A binder for this site on the DUF2505 domain-containing protein from an unclassified Rhodococcus faces two kinds of chemistry: a hydrophobic surface bordered by charged side chains, and an exposed strand edge that offers backbone hydrogen bonds. All structures and binding outcomes described here are computational estimates, and none has been measured.

Target sequence: MPKSFATTIELEHDLEAVHAALTDEAYWQFRLRESASAEVTIESPGPGALSVKVVETTDPEKFPAVVRAVVRGPMKIERTDSWGPLVDSRAKGQFGGRSNAIPVTIKGTFVLRGTNSGCAIDVEGSVKVKIPLVGGQIESLAKQMVMQMIERDGGEIHDWLTR

Starting minibinder, 89 residues: PRPSERSLIVQFLILVLLYILIEKAAELGAPDLLKEAIKAYNEAKKEFLEFLKENGDDDDDDDDDDDHKTIRYSRRSSRWARRRRRFRR

Computed backbone of the complex, before any changes:
């Protein structure tokens, strides 16, 4: 049932500069600047590492009326990202996503590495939808959403480093 | 301007809720609600997929990814534009 995906973000920026951004609290405040209602927790689990947890609450009043019949209170979206230290020209990270409103779980891993023209982030992840029989369509749409969000993440790193 | 990540996630939430509603309406034997839910789902799915296309890729069939996708950001590119490439480095 889980649908897997993989992508690579190539950045024409130095490996150390990209890692510094990913482990810099200021970068994450910049990246989350459009999430005004979000509760953001940023912690460093060790030298050269960063953990980010974002919880957003959405108001269903703007949802279609027919949808509001299934809503059971405040809907929360939880996203997590973590990055470890740069060791042997590599850094590992993880991401996750879930919501109390829907039976969808997203998780995956990052590997940041050097390339001839800068660096790259290899992304592997999966989407799990706990809806019987016909969850495959939703898993496909979730994959497309997540891959778009990952593409946006690459753009945020680029924008930060060229600001 | 780039589309907000929140907007994409909210659209996805709506799609999942509509999907659940379709299943509930069918289970309860509520044909008017079922018809309305299916219509709303199809419209929301169309908008979601159009939103994804406006943000830079061809994504008409989810099972057509046969190779690892590569997304490249160049210092010479516009800060408002990204290009997709199916290459490795």
């Amino acid at each position: 049932m889980p649908k897997s995906f993989a992508t690579t973000i190539e950045l024409e920026h130095d490996l150390e500069a990209v890692h510094a951004a990913l482990t810099d609290e200021a970068y994450w405040q910049f990246r989350l600047r459009e999430s005004a209602s979000a509760e953001v927790t940023i912690e460093s689990p060790g030298p050269g590492a960063l953990s980010v947890k974002v919880v957003e609450t959405t108001d269903p009043e703007k949802f279609p009326a027919v949808v509001r019949a299934v809503v059971r209170g405040p809907m929360k979206i939880e996203r997590t990202d973590s990055w470890g230290p740069l060791v042997d020209s590599r850094a590992k990270g993880q991401f996750g996503g879930r919501s109390n409103a829907i039976p969808v779980t997203i998780k995956g891993t990052f590997v940041l590495r050097g390339t001839n023209s800068g660096c790259a982030i290899d992304v592997e992840g999966s989407v799990k939808v706990k809806i019987p029989l016909v969850g495959g369509q939703i898993e496909s749409l979730a994959k497309q959403m997540v891959m778009q969000m990952i593409e946006r993440d690459g753009g945020e790193i680029h924008d930060w480093l060229t600001r | 301007p780039r589309p907000s990540e929140r907007s994409l996630i909210v659209q996805f939430l709506i799609l999942v809720l509509l999907y659940i509603l379709i299943e509930k309406a069918a289970e309860l034997g509520a044909p008017d609600l079922l018809k309305e839910a299916i219509k709303a789902y199809n419209e929301a799915k169309k908008e979601f997929l159009e939103f994804l296309k406006e943000n830079g890729d061809d994504d008409d069939d989810d099972d057509d990814d046969d190779d690892h996708k590569t997304i490249r950001y160049s210092r010479r590119s516009s800060r408002w534009a990204r290009r997709r490439r199916r290459f490795r480095r």

The binder's first helix lies across target F63, I77, I102 and M145, and its second helix rests on target L141, Q144 and Q148. A short binder strand, K69 to Y73, pairs with the target strand around T8 and E10. Each round mutates the best design so far, initially this one, and is compared with it.

Round 1 mutates L to G at position 8 and I to Q at position 71, and the prediction is a large regression from the starting design. Binder L8 originally rests against target M145 and Q148, while binder I71 pairs with the backbone of target T8 and E10 and touches E151. The variant cannot be placed reliably, so its contacts are unknown. Glycine removes a packing side chain and may loosen the helix, but its effect cannot be separated from that of the glutamine.

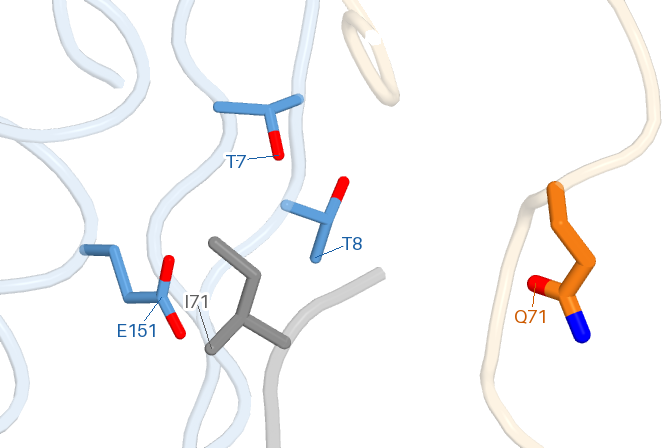
I to Q at position 71, overlaid on the earlier pose near target T7, T8 and E151, with the old side chain gray, the new one orange and target residues blue. Here and below, any dashes link polar atoms that lie close in one sampled model; the description keeps to bonds found in a majority of the models.

With L to I at positions 8 and 17 in round 2, the binder is expected to bind less tightly. Binder I8 keeps target M145 and exchanges Q148 for R152. Binder I17 keeps target V67, M75 and I102 but loses F63, and binder F12 loses target I138. Isoleucine branches closer to the backbone than leucine, so the cost may come from altered shape at nearly equal hydrophobicity.

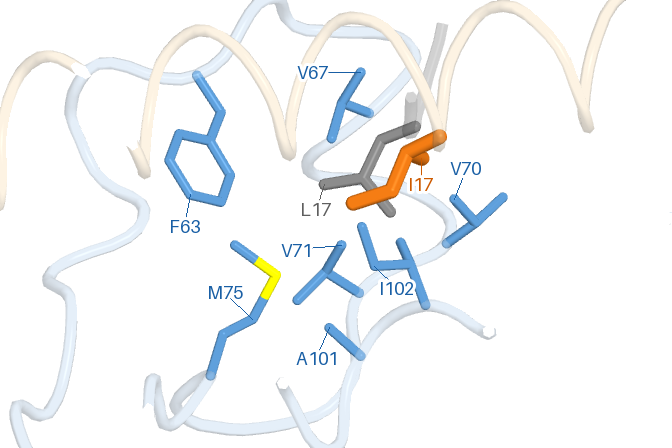
L to I at position 17, among target F63, V67, M75 and I102.

In round 3, with L to S at position 52 and R to K at position 88, the modelled binder holds the target far less firmly. Binder L52 lies against target Q144 and Q148 beforehand, whereas binder R88 has no persistent partner. No dependable arrangement emerges for the variant. A small polar serine plausibly fails to fill the leucine's space, although the lysine may also contribute.

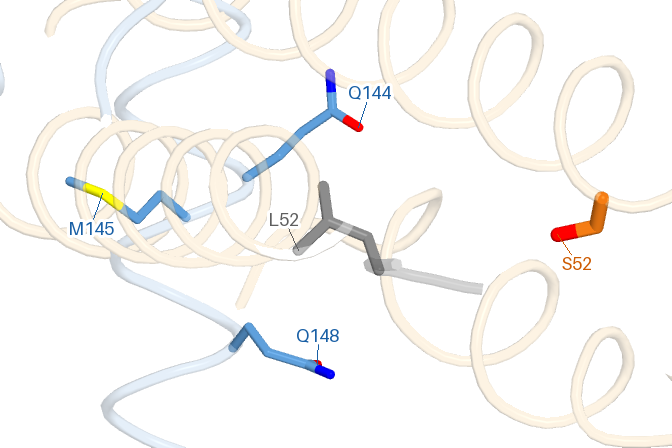
L to S at position 52, overlaid on the earlier pose beside target Q144, M145 and Q148.

Round 4 brings R to K at position 2 and R to Y at position 82, a large computed step back from the best design so far. In the parent, binder R2 sits near the like charge of target R152, and binder R82 only grazes target E151. The variant's placement is uncertain, and these sparse contacts do not explain so large a loss.

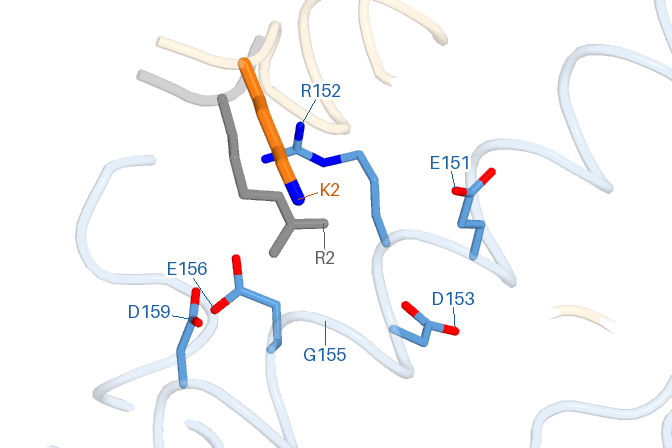
R to K at position 2, with target E151, R152, D153 and E156.

With F to D at position 12 and L to E at position 21 in round 5, binding is expected to be much weaker. Binder F12 is enclosed by target I102, V104, I138, L141, A142 and M145, and binder L21 meets target V66 and V70. Both mutations introduce a carboxylate where the surroundings are nonpolar. The cost of stripping water from those charges probably explains why no reliable complex is found.

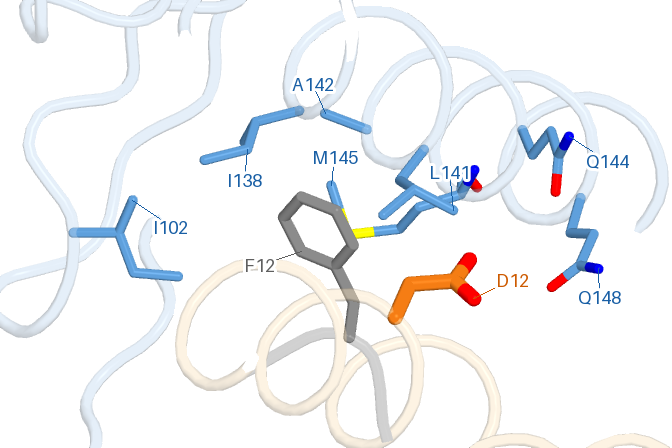
F to D at position 12, with target I102, I138, L141, A142 and M145.

In round 6, with F to W at position 48 and Y to N at position 73, the binder is predicted to grip the target far less firmly. Binder F48 covers target L141 and M145. Binder Y73 lies over target I9, L11, G154, G155 and H158 and hydrogen bonds to the backbone of E10, E12 and E151. The new contacts cannot be assigned with confidence. Tryptophan may crowd its site, and asparagine offers little of the surface of a tyrosine ring.

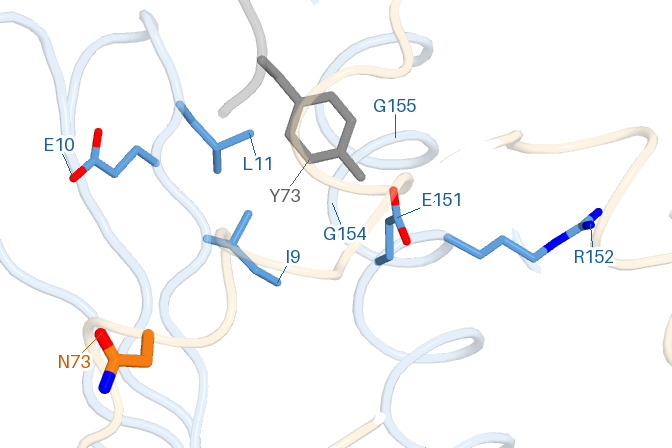
Y to N at position 73, overlaid on the earlier pose near target I9, L11, G154 and G155.

Round 7 mutates E to D at position 5 and I to F at position 20, with essentially no predicted change from the best design so far. The salt bridge from binder position 5 moves from target R79 to R152, while the acid stays against M149 and near the like charge of D153. Binder F20 finds no lasting partner where I20 brushes target P103 and I131. The exchanges appear to balance, and the starting design is retained.

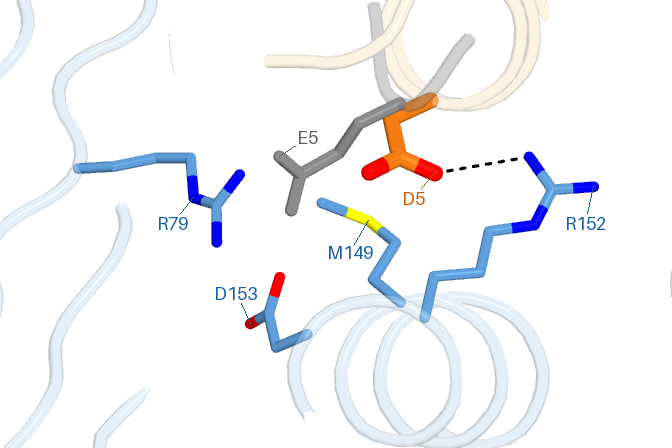
E to D at position 5, among target R79, M149, R152 and D153.

With E to L at position 36 and Y to N at position 73 in round 8, the binder is expected to bind less tightly. Binder L36 gives up the glutamate's contact with target V66, binder N73 keeps none of the tyrosine's packing or backbone pairing, and the whole binder shifts. Both variants carrying N73 fare worse, which suggests that asparagine suits this position poorly, though neither tests it alone.

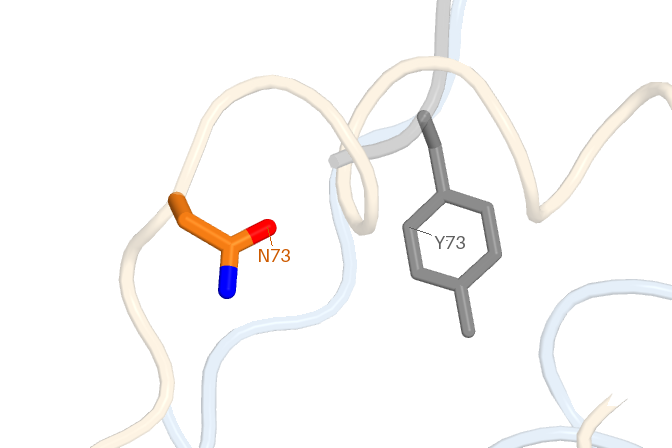
Y to N at position 73, with the old binder overlaid on the new pose and no target residue close enough to draw.

In round 9, with L to F at position 8 and I to A at position 14, the modelled hold on the target is much looser. Binder position 8 loses target M145 and Q148, and position 14 loses target F63 and P64. The binder moves, and its V10 also leaves target F63. Added bulk at one point and a gap at another may together unseat the first helix.

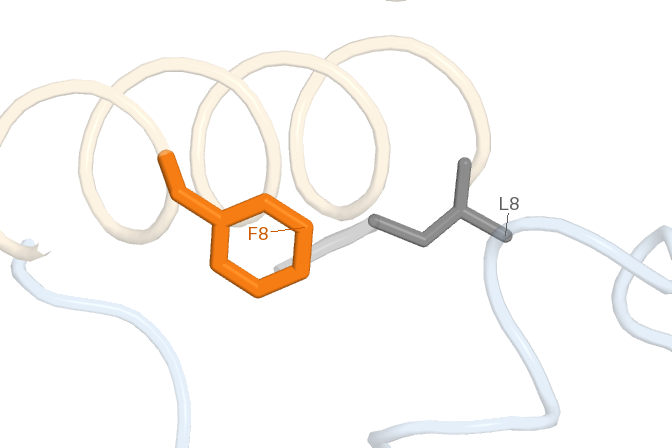
L to F at position 8, with the old binder superposed on the new pose and no target residue within drawing range.

Round 10 mutates L to I at position 13 and L to M at position 52, a predicted improvement on the best design so far. Binder I13 keeps target I77 and I102 and adds M75. Binder M52 keeps target Q144 and Q148 and reaches M145. Hydrogen bonds also appear from binder K45 to target Q137 and from binder N55 to target R152. Fuller packing by both helices is a plausible cause, and the mutations are carried forward together.

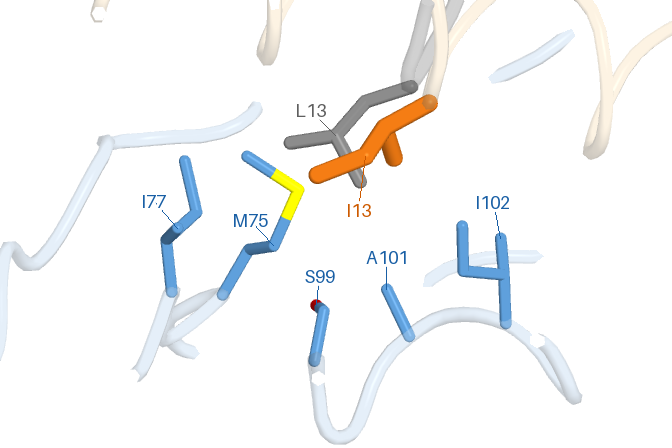
L to I at position 13, beside target M75, I77 and I102.

With V to I at position 16 and L to M at position 21 in round 11, weaker binding is expected. Binder position 16 keeps target I102 but trades V104 for I138, and position 21 moves from target V66 to V70. Binder F12 meanwhile loses target I138, so the larger I16 may compete with it for room. A new hydrogen bond from binder Y19 to the backbone of target L133 apparently does not compensate.

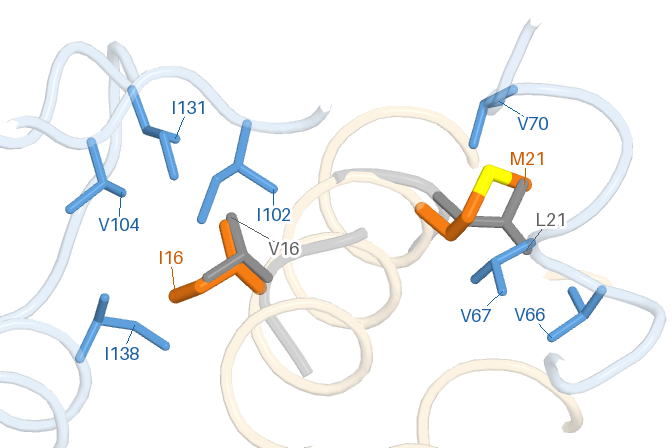
V to I at position 16 and L to M at position 21, with target V66, V70, I102, V104 and I138.

In round 12, with E to M at position 5 and L to I at position 8, the binder is predicted to hold the target more firmly. Binder M5 forgoes the salt bridge to target R79, removes a like charge near D153, and spreads over M145, Q148, M149 and R152. Binder I8 keeps target M145 but loses Q148. Since I8 also occurs in the unfavorable round 2, methionine's broader packing is the likelier cause, although no variant isolates it. Both mutations are carried forward.

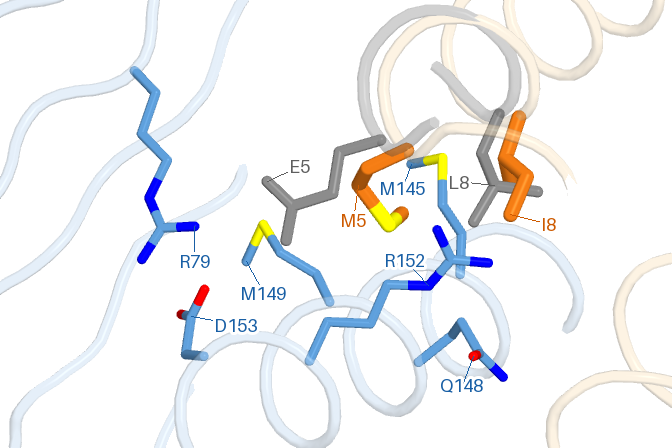
E to M at position 5 and L to I at position 8, with target R79, M145, Q148, M149, R152 and D153.

Round 13 introduces L to I at position 18 and I to F at position 71, and the computed result is about level with the best design so far. Binder position 18 still touches target V67. Binder F71 preserves the backbone pairing with target T8 and E10 and the contact with E151, and adds T7 and I150. Losses elsewhere, including that of binder M5 against target Q148, may offset the gain. Neither mutation is kept.

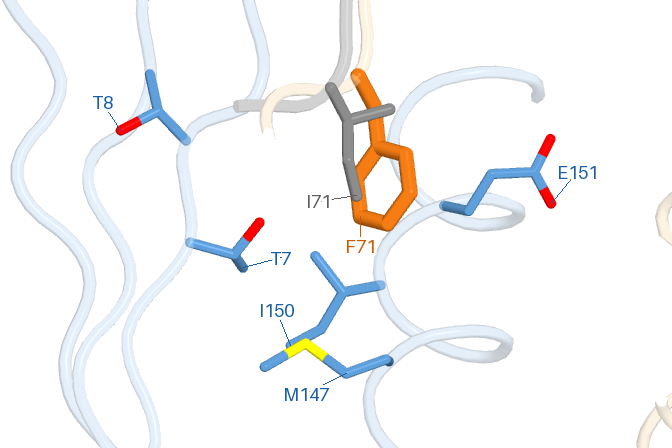
I to F at position 71, near target T7, T8, I150 and E151.

With I to L at position 71 and Y to R at position 73 in round 14, the binder is expected to bind about as tightly. The binder shifts, both positions lose their packing and strand pairing, and binder K69 loses its hydrogen bonds to target T7 and T8. Binder W80 newly meets target G154, but the contacts do not explain why so much rearrangement costs so little. The variant is set aside.

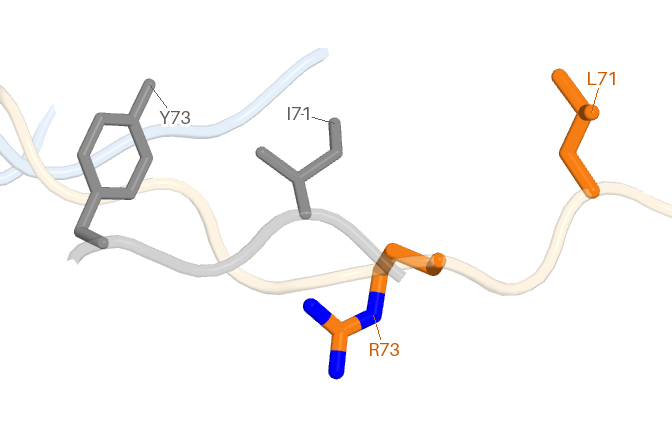
I to L at position 71 and Y to R at position 73, with the old binder overlaid on the new pose and no target residue near enough to show.

In round 15, with L to S at position 21 and K to Q at position 69, the modelled binder holds the target less firmly. Binder S21 still touches target V66 and adds a hydrogen bond to its backbone. Binder Q69 extends the backbone pairing to target A6 but loses M147, and binder M5 and I20 lose target M145 and P103, respectively. The added hydrogen bonds seem not to repay the lost nonpolar packing.

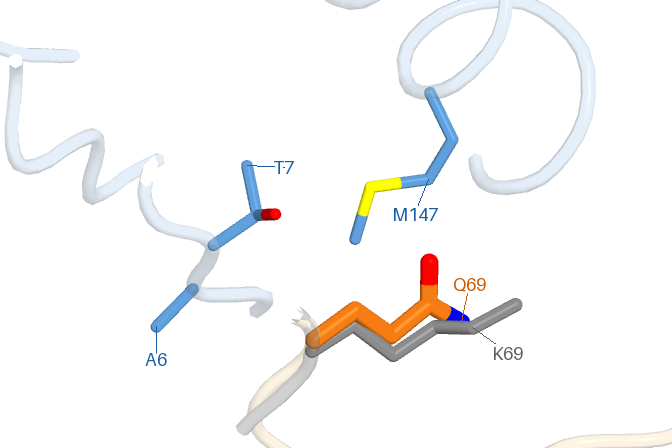
K to Q at position 69, beside target A6, T7 and M147.

Round 16 mutates T to V at position 70 and I to V at position 71, with no appreciable predicted change from the best design so far. Binder V70 touches target E10 as threonine does, and binder V71 keeps target E151 and the pairing with T8 and E10. Valine favors strands, as do the residues it replaces, which probably preserves the geometry. Neither mutation is adopted.

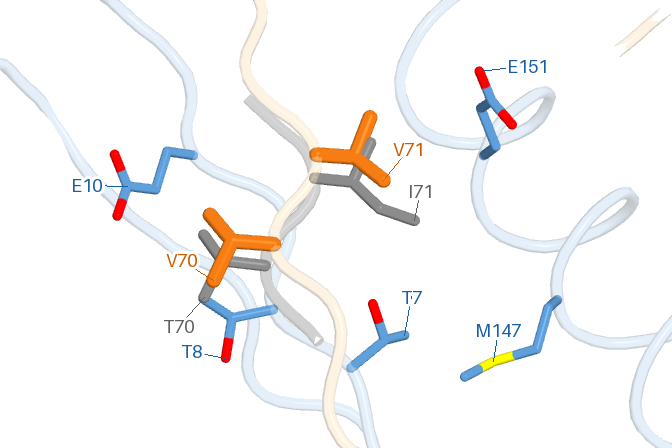
T to V at position 70 and I to V at position 71, with target T8, E10 and E151.

The best design overall comes from round 12 and carries E to M at position 5, L to I at positions 8 and 13, and L to M at position 52. It is predicted to bind far better than the starting design, with a confidently modelled interface.

Final sequence: PRPSMRSIIVQFIILVLLYILIEKAAELGAPDLLKEAIKAYNEAKKEFLEFMKENGDDDDDDDDDDDHKTIRYSRRSSRWARRRRRFRR

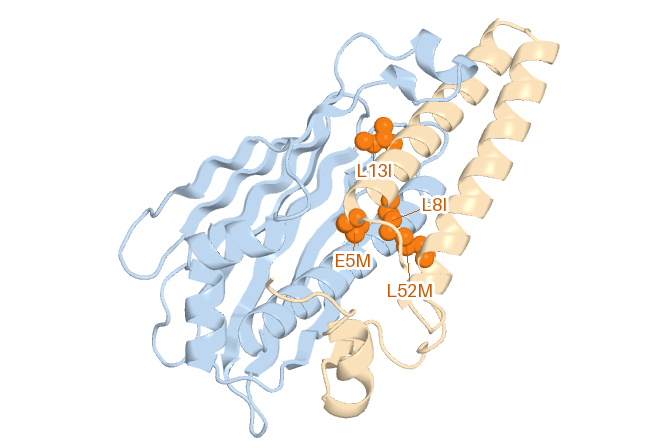
The whole final complex, with the target pale blue, the binder pale orange and the side chains that differ from the start as orange spheres.

The predictions favor a closely fitted hydrophobic face on the binder's first helix. Binder F12 supplies an aromatic ring between target I102, L141 and M145, and flexible M5 spans target M145 to R152. Aliphatic binder residues I13, I14, V16, L17 and L21 cover the surface around target F63, V66, M75 and I102. On the second helix, binder F48 and M52 provide large nonpolar side chains along target L141 to Q148. On the binder strand, position 71 accepts isoleucine, valine or phenylalanine with its backbone pairing intact. Binder Y73 packs broadly, although a shifted arrangement with L71 and R73 is predicted to do about as well.

Because the mutations come in pairs, preferences at single positions remain inferences. Within that limit, the predictions favor keeping acids away from binder positions 12 and 21, avoiding small residues at 8, 14, 21 and 52, and avoiding asparagine at 73. Extra bulk at binder positions 8, 16 and 48 also accompanies weaker predicted binding, so nonpolar side chains appear to need a close match in size and shape to the surface beneath them.